The target is an immunity protein 35 domain-containing protein from Bacteroidota, and the binder is an antibody Fv.

Target sequence: MNKEELKQKLVELNIKSEFYSLDGESLPDRIVMSQNYDKWDVFYFDERGNRDGEKIFSSESVACNYVYDLLMRQKEIEKKYN

Starting binder: VH: QVQLQESGPGLVKPSETLSLTCTVSGFSLRNSEKHWVRQAPGKGLEWLGVIFYDEKTYYNTPFTSRLTISVDTSKNQFSLKLSSVTAADTAVYYCARKTLIDDWHWGQGTLVTVSS VL: EIVLTQSPDFQSVTPKEKVTITCRASQSVDDDLHWYQQKPDQSPKLLIKHASELVSGIPSRFSGSGSGTDFTLTINSLEAEDAATYYCQQDHSGTLTFGQGTKLEIK

Structure prediction before any mutation:
């Protein structure tokens, strides 16, 4: 999927908008996806400016699917608790 | 620089309530899971419960009637209350935070002894 | 409740050897299996998440494998600083549970 498709899916699934930044803006305490030339960086940006768990992809589609999987995992984790 | 710090009484009398606070610095608690885990002396790790970013709580089955986990996001703190304690509740208590990428950050732990 | 059974409970190991620790789940946990290291008087430290994903800052001599019910933590060329107790942990359903632990000592 591309970035616009990802954004639409996250909204449809009611994923908190405060969990992600898809425009490369490094906002604290969320998953950030940032394009750097022909690469896509995905990381958790903490309040101290650290990039935790950074992954670098050569494809927008792979990066978007990875972001989707991260955020869906968080949504599914709560469902596992009874 | 990221720290979780447990605080509270190290000695609690039987039948009383064990109360601990975890103070978090360097991170916001808004988008994370906040967990309590304990370890009896010489034993393994036992998960107690979690409070989610939306403040919903989930407790390990043995503790559902005795355990309360709460959060104060304005103080960047979350807390544990365990009622009706016995000697079996003597343990090192850890607070822990899980991030949106499933990284875990742990406090140093605090020993709570339940004794007369 | 998902029970995690580690093997062995204890191992005495020579430096630079390869160490393998196993974790068996009582039911499938898919890849929701994580590995921790705990040194004496310290808090647990996450090494591997999601069965095989090395956590940032953890030495590459640590690796994890497996899915479903059978999982392995491998330390390739043991260092003296790796003497610790190792725990597997699952968060697949209901209640988070830990294995009973595997204590590694240096010969």
């Amino acid at each position: 999927m591309n970035k616009e498709e990802l954004k639409q899916k996250l909204v449809e699934l009611n994923i908190k908008s405060e969990f992600y930044s898809l425009d490369g803006e490094s906002l604290p305490d969320r998953i950030v996806m940032s394009q750097n030339y022909d690469k896509w960086d995905v990381f958790y940006f903490d309040e101290r400016g650290n990039r935790d768990g950074e992954k670098i992809f050569s494809s927008e589609s792979v990066a978007c699917n990875y972001v989707y999987d991260l955020l869906m995992r968080q949504k599914e984790i709560e469902k596992k608790y009874n | 620089q990221v720290q979780l710090q447990e605080s509270g009484p190290g000695l609690v009398k039987p039948s009383e309530t064990l109360s601990l606070t975890c103070t978090v610095s360097g991170f916001s608690l808004r988008n994370s899971e906040k967990h309590w885990v304990r370890q009896a002396p010489g034993k393994g790790l036992e998960w107690l419960g979690v409070i989610f970013y939306d403040e919903k709580t989930y407790y390990n089955t043995p503790f559902t009637s005795r355990l309360t986990i709460s959060v104060d996001t304005s103080k960047n703190q979350f807390s544990l209350k365990l009622s009706s304690v016995t000697a079996a509740d003597t343990a090192v208590y850890y607070c822990a935070r899980k991030t949106l990428i499933d990284d875990w950050h742990w406090g140093q732990g605090t020993l709570v002894t339940v004794s007369s | 409740e998902i029970v995690l059974t580690q093997s062995p409970d204890f191992q005495s190991v020579t430096p630079k050897e390869k160490v393998t620790i196993t974790c068996r789940a009582s039911q499938s946990v898919d890849d929701d299996l994580h590995w921790y290291q705990q040194k004496p008087d310290q808090s647990p430290k996450l090494l591997i998440k999601h069965a095989s994903e090395l956590v940032s800052g953890i030495p590459s001599r640590f690796s994890g494998s497996g899915s479903g019910t059978d999982f392995t933590l491998t330390i390739n060329s043991l260092e003296a600083e790796d003497a610790a107790t190792y725990y597997c942990q699952q968060d697949h359903s209901g209640t988070l549970t830990f294995g009973q632990g595997t204590k590694l000592e240096i010969k």

The site combines a hydrophobic patch (F19, I31, Y44), edged by acidic D29, E47 and D52, with a helix presenting R73, Q74, I77, E78, K80 and Y81. At the start, CDR-H3 covers the patch, while CDR-H2 and the light chain meet the helix.

Binder residues are always marked heavy or light, and unmarked residues belong to the target. Numbering is sequential along each chain, not by an antibody scheme. Each variant is built on the best design so far, the template, and compared with it. All structures and outcomes here come from computation, with no experiment behind them.

## Variant 1

As a result of heavy Y53→W, heavy K56→P and heavy T99→L, predicted affinity falls sharply. In the template, heavy Y53 lies against K16 and F19, heavy K56 grazes E78, and heavy T99 rests on Y44. The variant cannot be placed reliably on the target, so the damage cannot be traced to one swap.

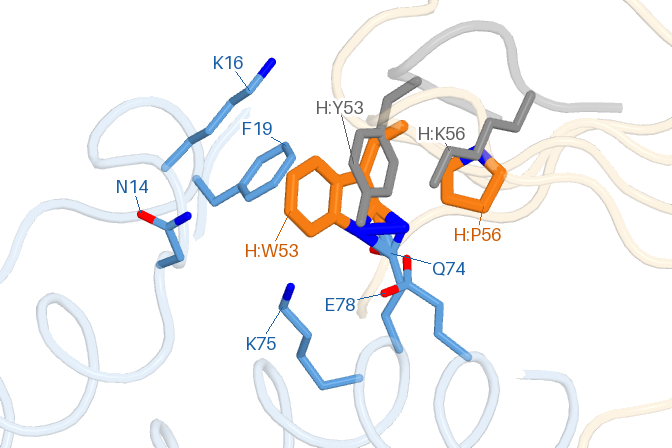
Heavy Y53→W and heavy K56→P near K16, F19 and E78, with old side chains gray, new ones orange and target residues blue. Dashes in these pictures mark polar contacts in a single prediction; the text goes by what most predictions agree on, which may be fewer bonds.

## Variant 2

Consider heavy S28→R, heavy N31→G and light H92→D, which together worsen predicted binding. Light D92 gains a salt bridge to K80. However, heavy R28 loses hold of E47, and heavy G31 has no amide to hydrogen-bond with the backbone of E18 and D29. The CDR-H1 losses may outweigh the new charge pair.

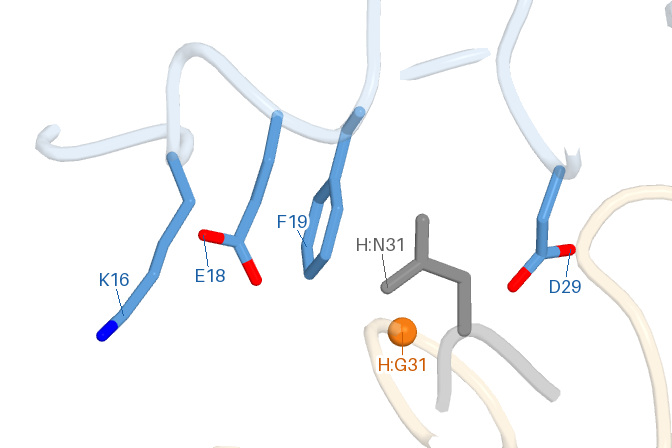
Heavy N31→G beside E18, F19 and D29.

## Variant 3

The light G94→K swap helps predicted binding. Glycine offers only a backbone hydrogen bond to K80, whereas lysine lies along K80 and Y81 and bonds to Y81 through its backbone. Its long hydrocarbon stem probably supplies useful packing, even beside another lysine. This variant becomes the template.

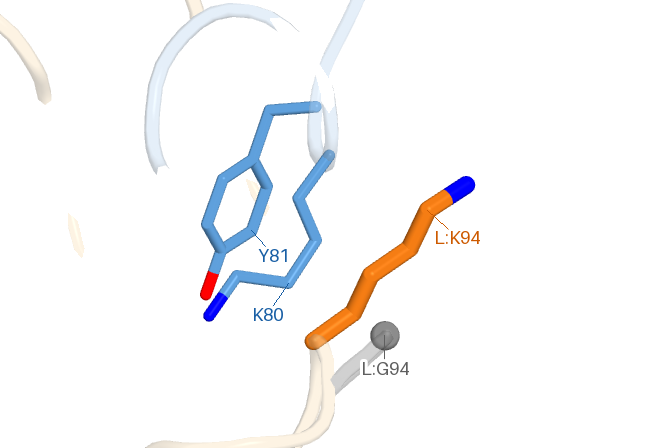
Light G94→K beside K80 and Y81.

## Variant 4

All told, the light H92→Y variant is predicted to bind about as well as the template. Both residues hydrogen-bond to K80 through the backbone, which may be why exchanging the ring matters little. The template stays.

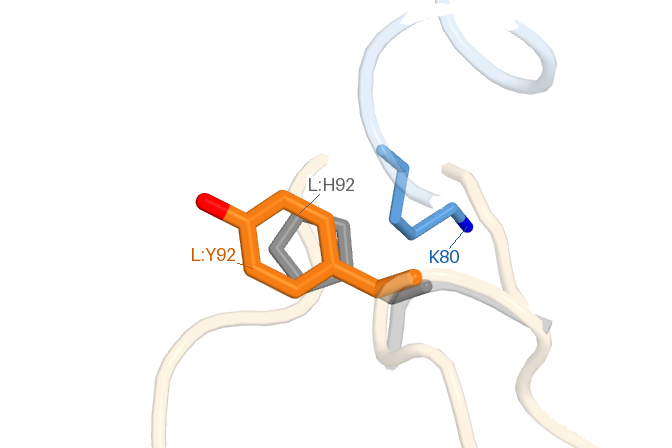
Light H92→Y next to K80.

## Variant 5

With heavy S28→K, heavy I101→F and light S93→H on the binder, modelled binding drops far below the template's. Beforehand, heavy S28 bonds to D29 and E47, light S93 skims K80 and Y81, and heavy I101 nestles among F43, Y44, G53 and L70. Phenylalanine might crowd that space, but there is no dependable structure to check.

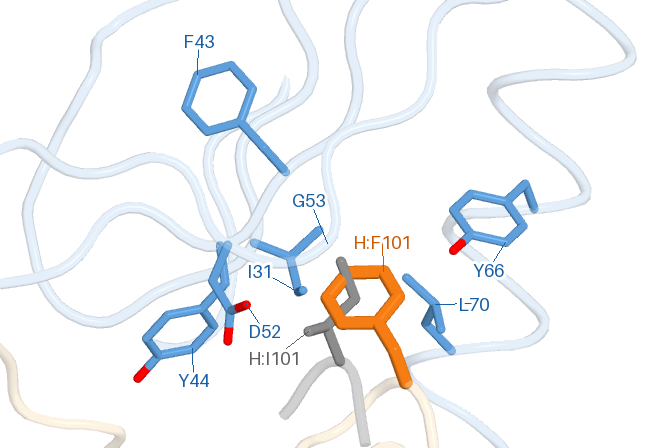
Heavy I101→F with F43, Y44, G53 and L70.

## Variant 6

As a result of heavy F27→K, heavy T99→F and heavy L100→T, computed affinity decreases greatly. The swaps replace residues that touch D46, Y44 and, for heavy L100, the whole hydrophobic patch. Small, polar threonine would plausibly cover that patch poorly, though the variant's position is too uncertain to assign blame.

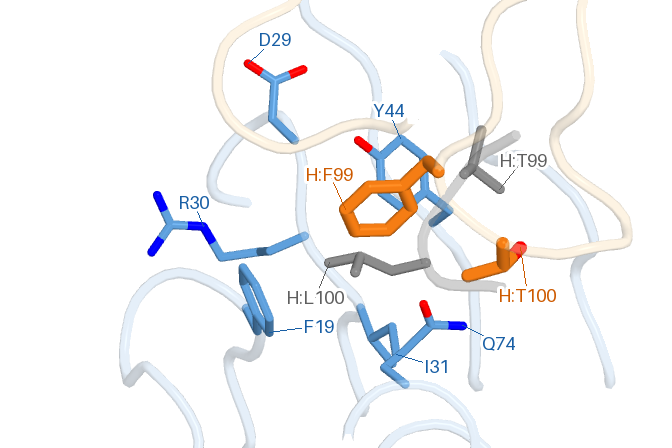
Heavy L100→T and heavy T99→F, laid onto the template's pose, near F19, I31 and Y44.

## Variant 7

Consider heavy F52→Y, heavy I101→V and light K94→G, which greatly weaken predicted binding. Heavy Y52 still meets I77 and Y81. The shorter heavy V101 keeps Y44 and L70 but loses F43 and G53, and light G94 gives up the lysine's packing. Variant 3 suggests that this reversal accounts for some of the loss.

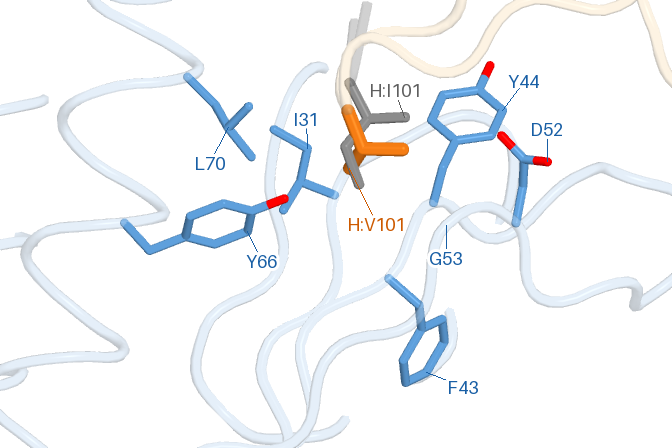
Heavy I101→V among F43, Y44, G53 and L70.

## Variant 8

The combination of heavy S28→T, heavy Y53→D and heavy T99→K hurts modelled binding. Heavy T28 holds E47 but not D29, heavy D53 lets go of K16, F19 and E78, and heavy K99 only brushes Y44. Both new charges replace packing without finding a salt bridge, a possible reason for the decline.

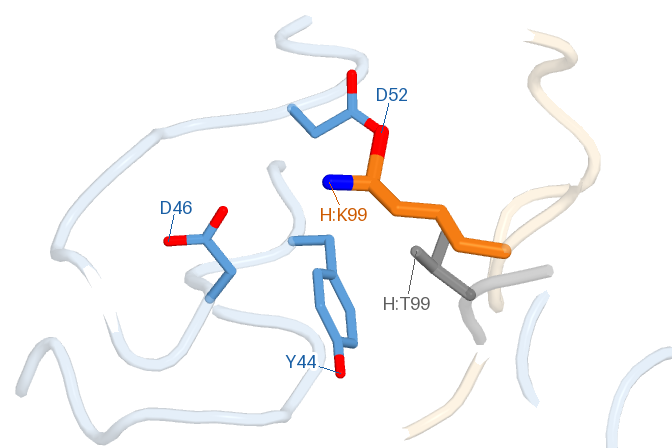
Heavy T99→K near Y44, D46 and D52.

## Variant 9

All told, the variant with heavy E33→I, heavy D103→T and light H92→Y is expected to bind more strongly. Heavy T103 removes a negative charge close to D52, plausibly easing repulsion. Heavy I33, like the glutamate, only skims Q74 and I77, and light Y92 keeps the backbone bond to K80. Elsewhere, heavy K98 gains a hydrogen bond to Q74.

Because the light swap is neutral alone, the heavy swaps are the likelier cause, though neither is isolated. All three enter the template.

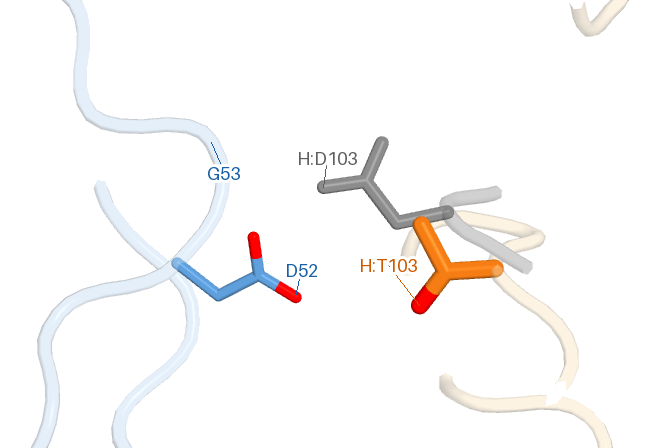
Heavy D103→T beside D52 and G53.

## Variant 10

With heavy Y53→F, heavy R97→T and heavy L100→F on the binder, predicted binding is far down against the template. Heavy F53 retains only packing with E78, heavy T97 loses the hydrogen bond to Y44, and heavy F100 no longer covers F19 or I31. The binder also shifts on the target, so the disruption appears to spread beyond the swapped positions.

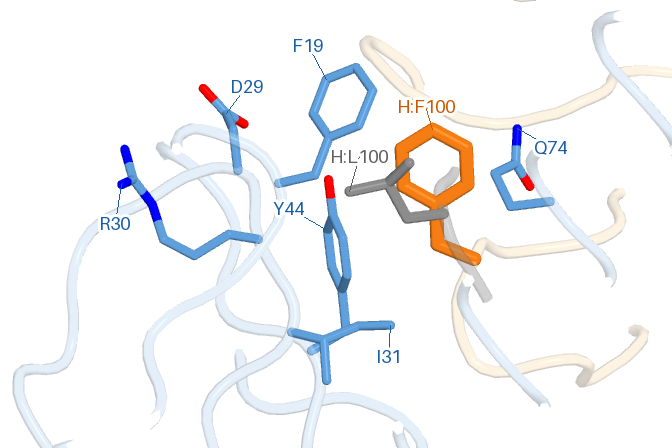
Heavy L100→F with F19, I31, Y44 and Q74.

## Variant 11

After heavy S28→M, heavy F52→M and heavy L100→I, computed affinity holds. Heavy M28 preserves the backbone bond to D29, and heavy M52 keeps Y81 while losing I77. Heavy I100 still covers the patch and bonds to Q74, suggesting that another aliphatic residue of leucine's size can serve. The swaps are not carried forward.

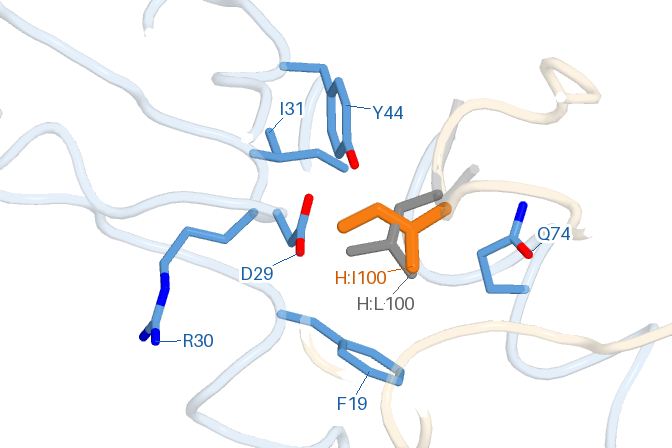
Heavy L100→I with F19, R30, I31, Y44 and Q74.

## Variant 12

Consider heavy D102→S, light K94→G and light T95→P, which are predicted to worsen binding. Heavy S102 maintains the hydrogen bond to Q74, and light position 95 makes no lasting contact before or after. Light G94 scarcely reaches K80 and Y81, again pointing to the missing lysine as a likely cost.

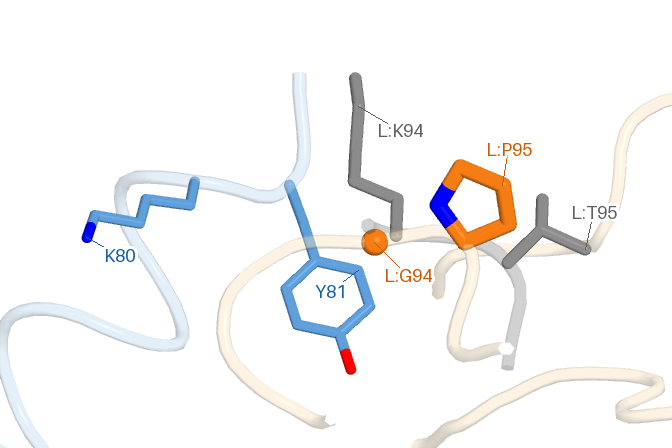
Light K94→G and light T95→P near K80 and Y81.

## Variant 13

The heavy T99→V swap hurts predicted binding. Valine has nearly threonine's shape and still rests on Y44, yet hydrogen bonds vanish between heavy R97 and Y44 and between the heavy L100 backbone and Q74. The threonine hydroxyl may help hold the loop so that its neighbours can bond.

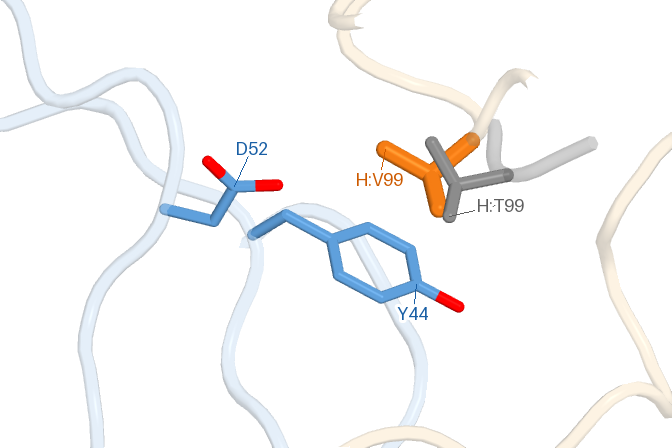
Heavy T99→V beside Y44 and D52.

## Variant 14

All told, the heavy K98→L variant is modelled to bind more weakly. Lysine donates a hydrogen bond to Q74, while leucine's side chain cannot and merely grazes I77. Heavy R97 and heavy T99 also lose contacts with Y44, so the lysine may help seat the loop.

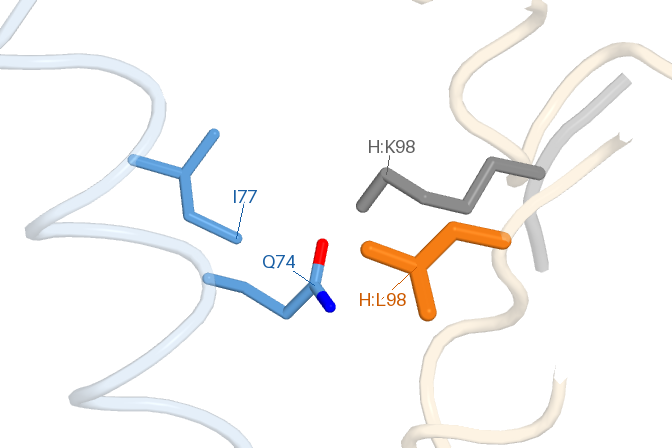
Heavy K98→L near Q74 and I77.

## Variant 15

With heavy S28→D, heavy N31→I and heavy T99→Y on the binder, expected binding falls far below the template's. No trustworthy complex emerges, so only the old contacts offer clues. Aspartate would sit beside acidic D29, isoleucine lacks the amide that bonds to E18 and D29, and tyrosine adds bulk against Y44. Any of these could contribute.

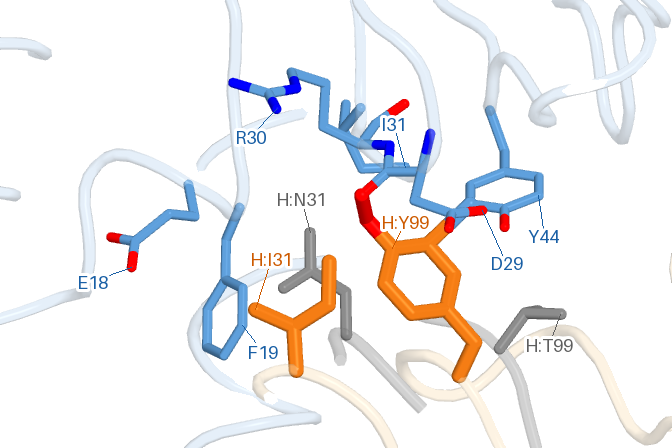
Heavy N31→I and heavy T99→Y with E18, F19, D29 and Y44.

## Variant 16

After heavy D54→S, predicted affinity holds. The aspartate has no stable partner in the template, while serine hydrogen-bonds to E78. Such a bond may gain little because it replaces bonds to water. The template stays.

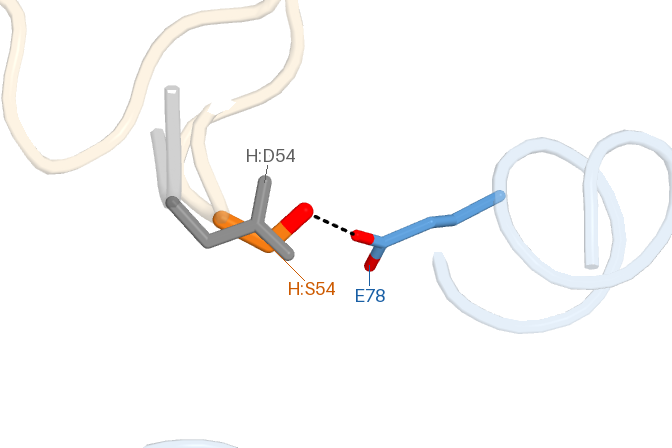
Heavy D54→S next to E78.

## Variant 17

Consider heavy Y53→P, light S93→T and light T95→P, which together improve predicted binding. Heavy P53 gives up the tyrosine's contacts with F19 and E78 and only brushes K16. Light T93 skims K80, and light P95 has no steady partner. Elsewhere, heavy N31 trades its bonds to E18 and D29 for bonding with K16, heavy I33 settles against I77, and heavy W47 meets Y81.

The swapped residues' own contacts do not explain the gain. Proline restricts the backbone and may favor useful loop shapes, but no swap is isolated, and light P95 also appears in the poorer variant 12. All three are kept.

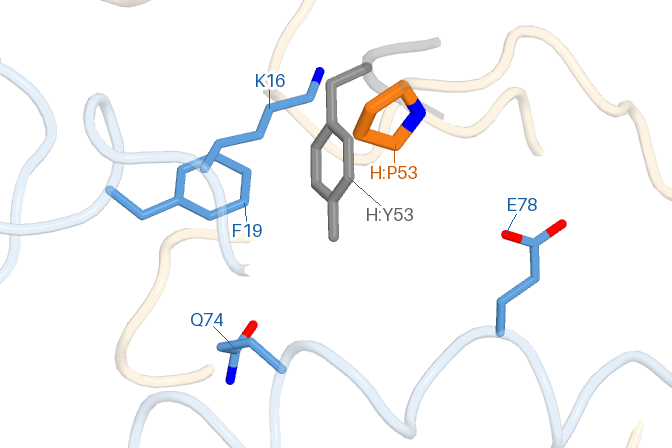
Heavy Y53→P near K16, F19 and E78.

## The final design

Variant 17 is the best overall and is predicted to bind far better than the start. It carries heavy E33→I, heavy Y53→P and heavy D103→T, with light H92→Y, light S93→T, light G94→K and light T95→P.

Final binder: VH: QVQLQESGPGLVKPSETLSLTCTVSGFSLRNSIKHWVRQAPGKGLEWLGVIFPDEKTYYNTPFTSRLTISVDTSKNQFSLKLSSVTAADTAVYYCARKTLIDTWHWGQGTLVTVSS VL: EIVLTQSPDFQSVTPKEKVTITCRASQSVDDDLHWYQQKPDQSPKLLIKHASELVSGIPSRFSGSGSGTDFTLTINSLEAEDAATYYCQQDYTKPLTFGQGTKLEIK

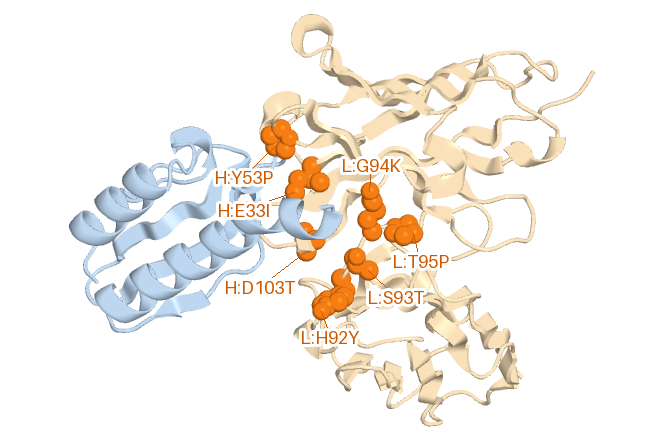
The final complex, with the target pale blue, the binder pale orange and side chains that differ from the start as orange spheres.

## What this target wants

At the hydrophobic patch, the predictions favor aliphatic side chains: leucine or isoleucine at heavy 100 and isoleucine at heavy 101. They also favor keeping the polar residues just before them. Single swaps support heavy K98 and heavy T99, while the case for heavy R97, which pairs with D29 and E47, rests mainly on its contacts.

Along the helix, they favor lysine at light 94 and hydrophobic packing around I77 and Y81, supplied by residues such as heavy F52 and heavy Y58. Heavy D102 and light D32 complement R73 and K80. The best design has uncharged residues at heavy 33 and heavy 103, retains heavy N31, and needs no aromatic ring at heavy 53.

The predictions argue against glycine at light 94 and against hydrophobic replacements at heavy 98 or heavy 99. Aromatic residues at heavy 99 to 101 also look best avoided, although that evidence comes only from combined swaps.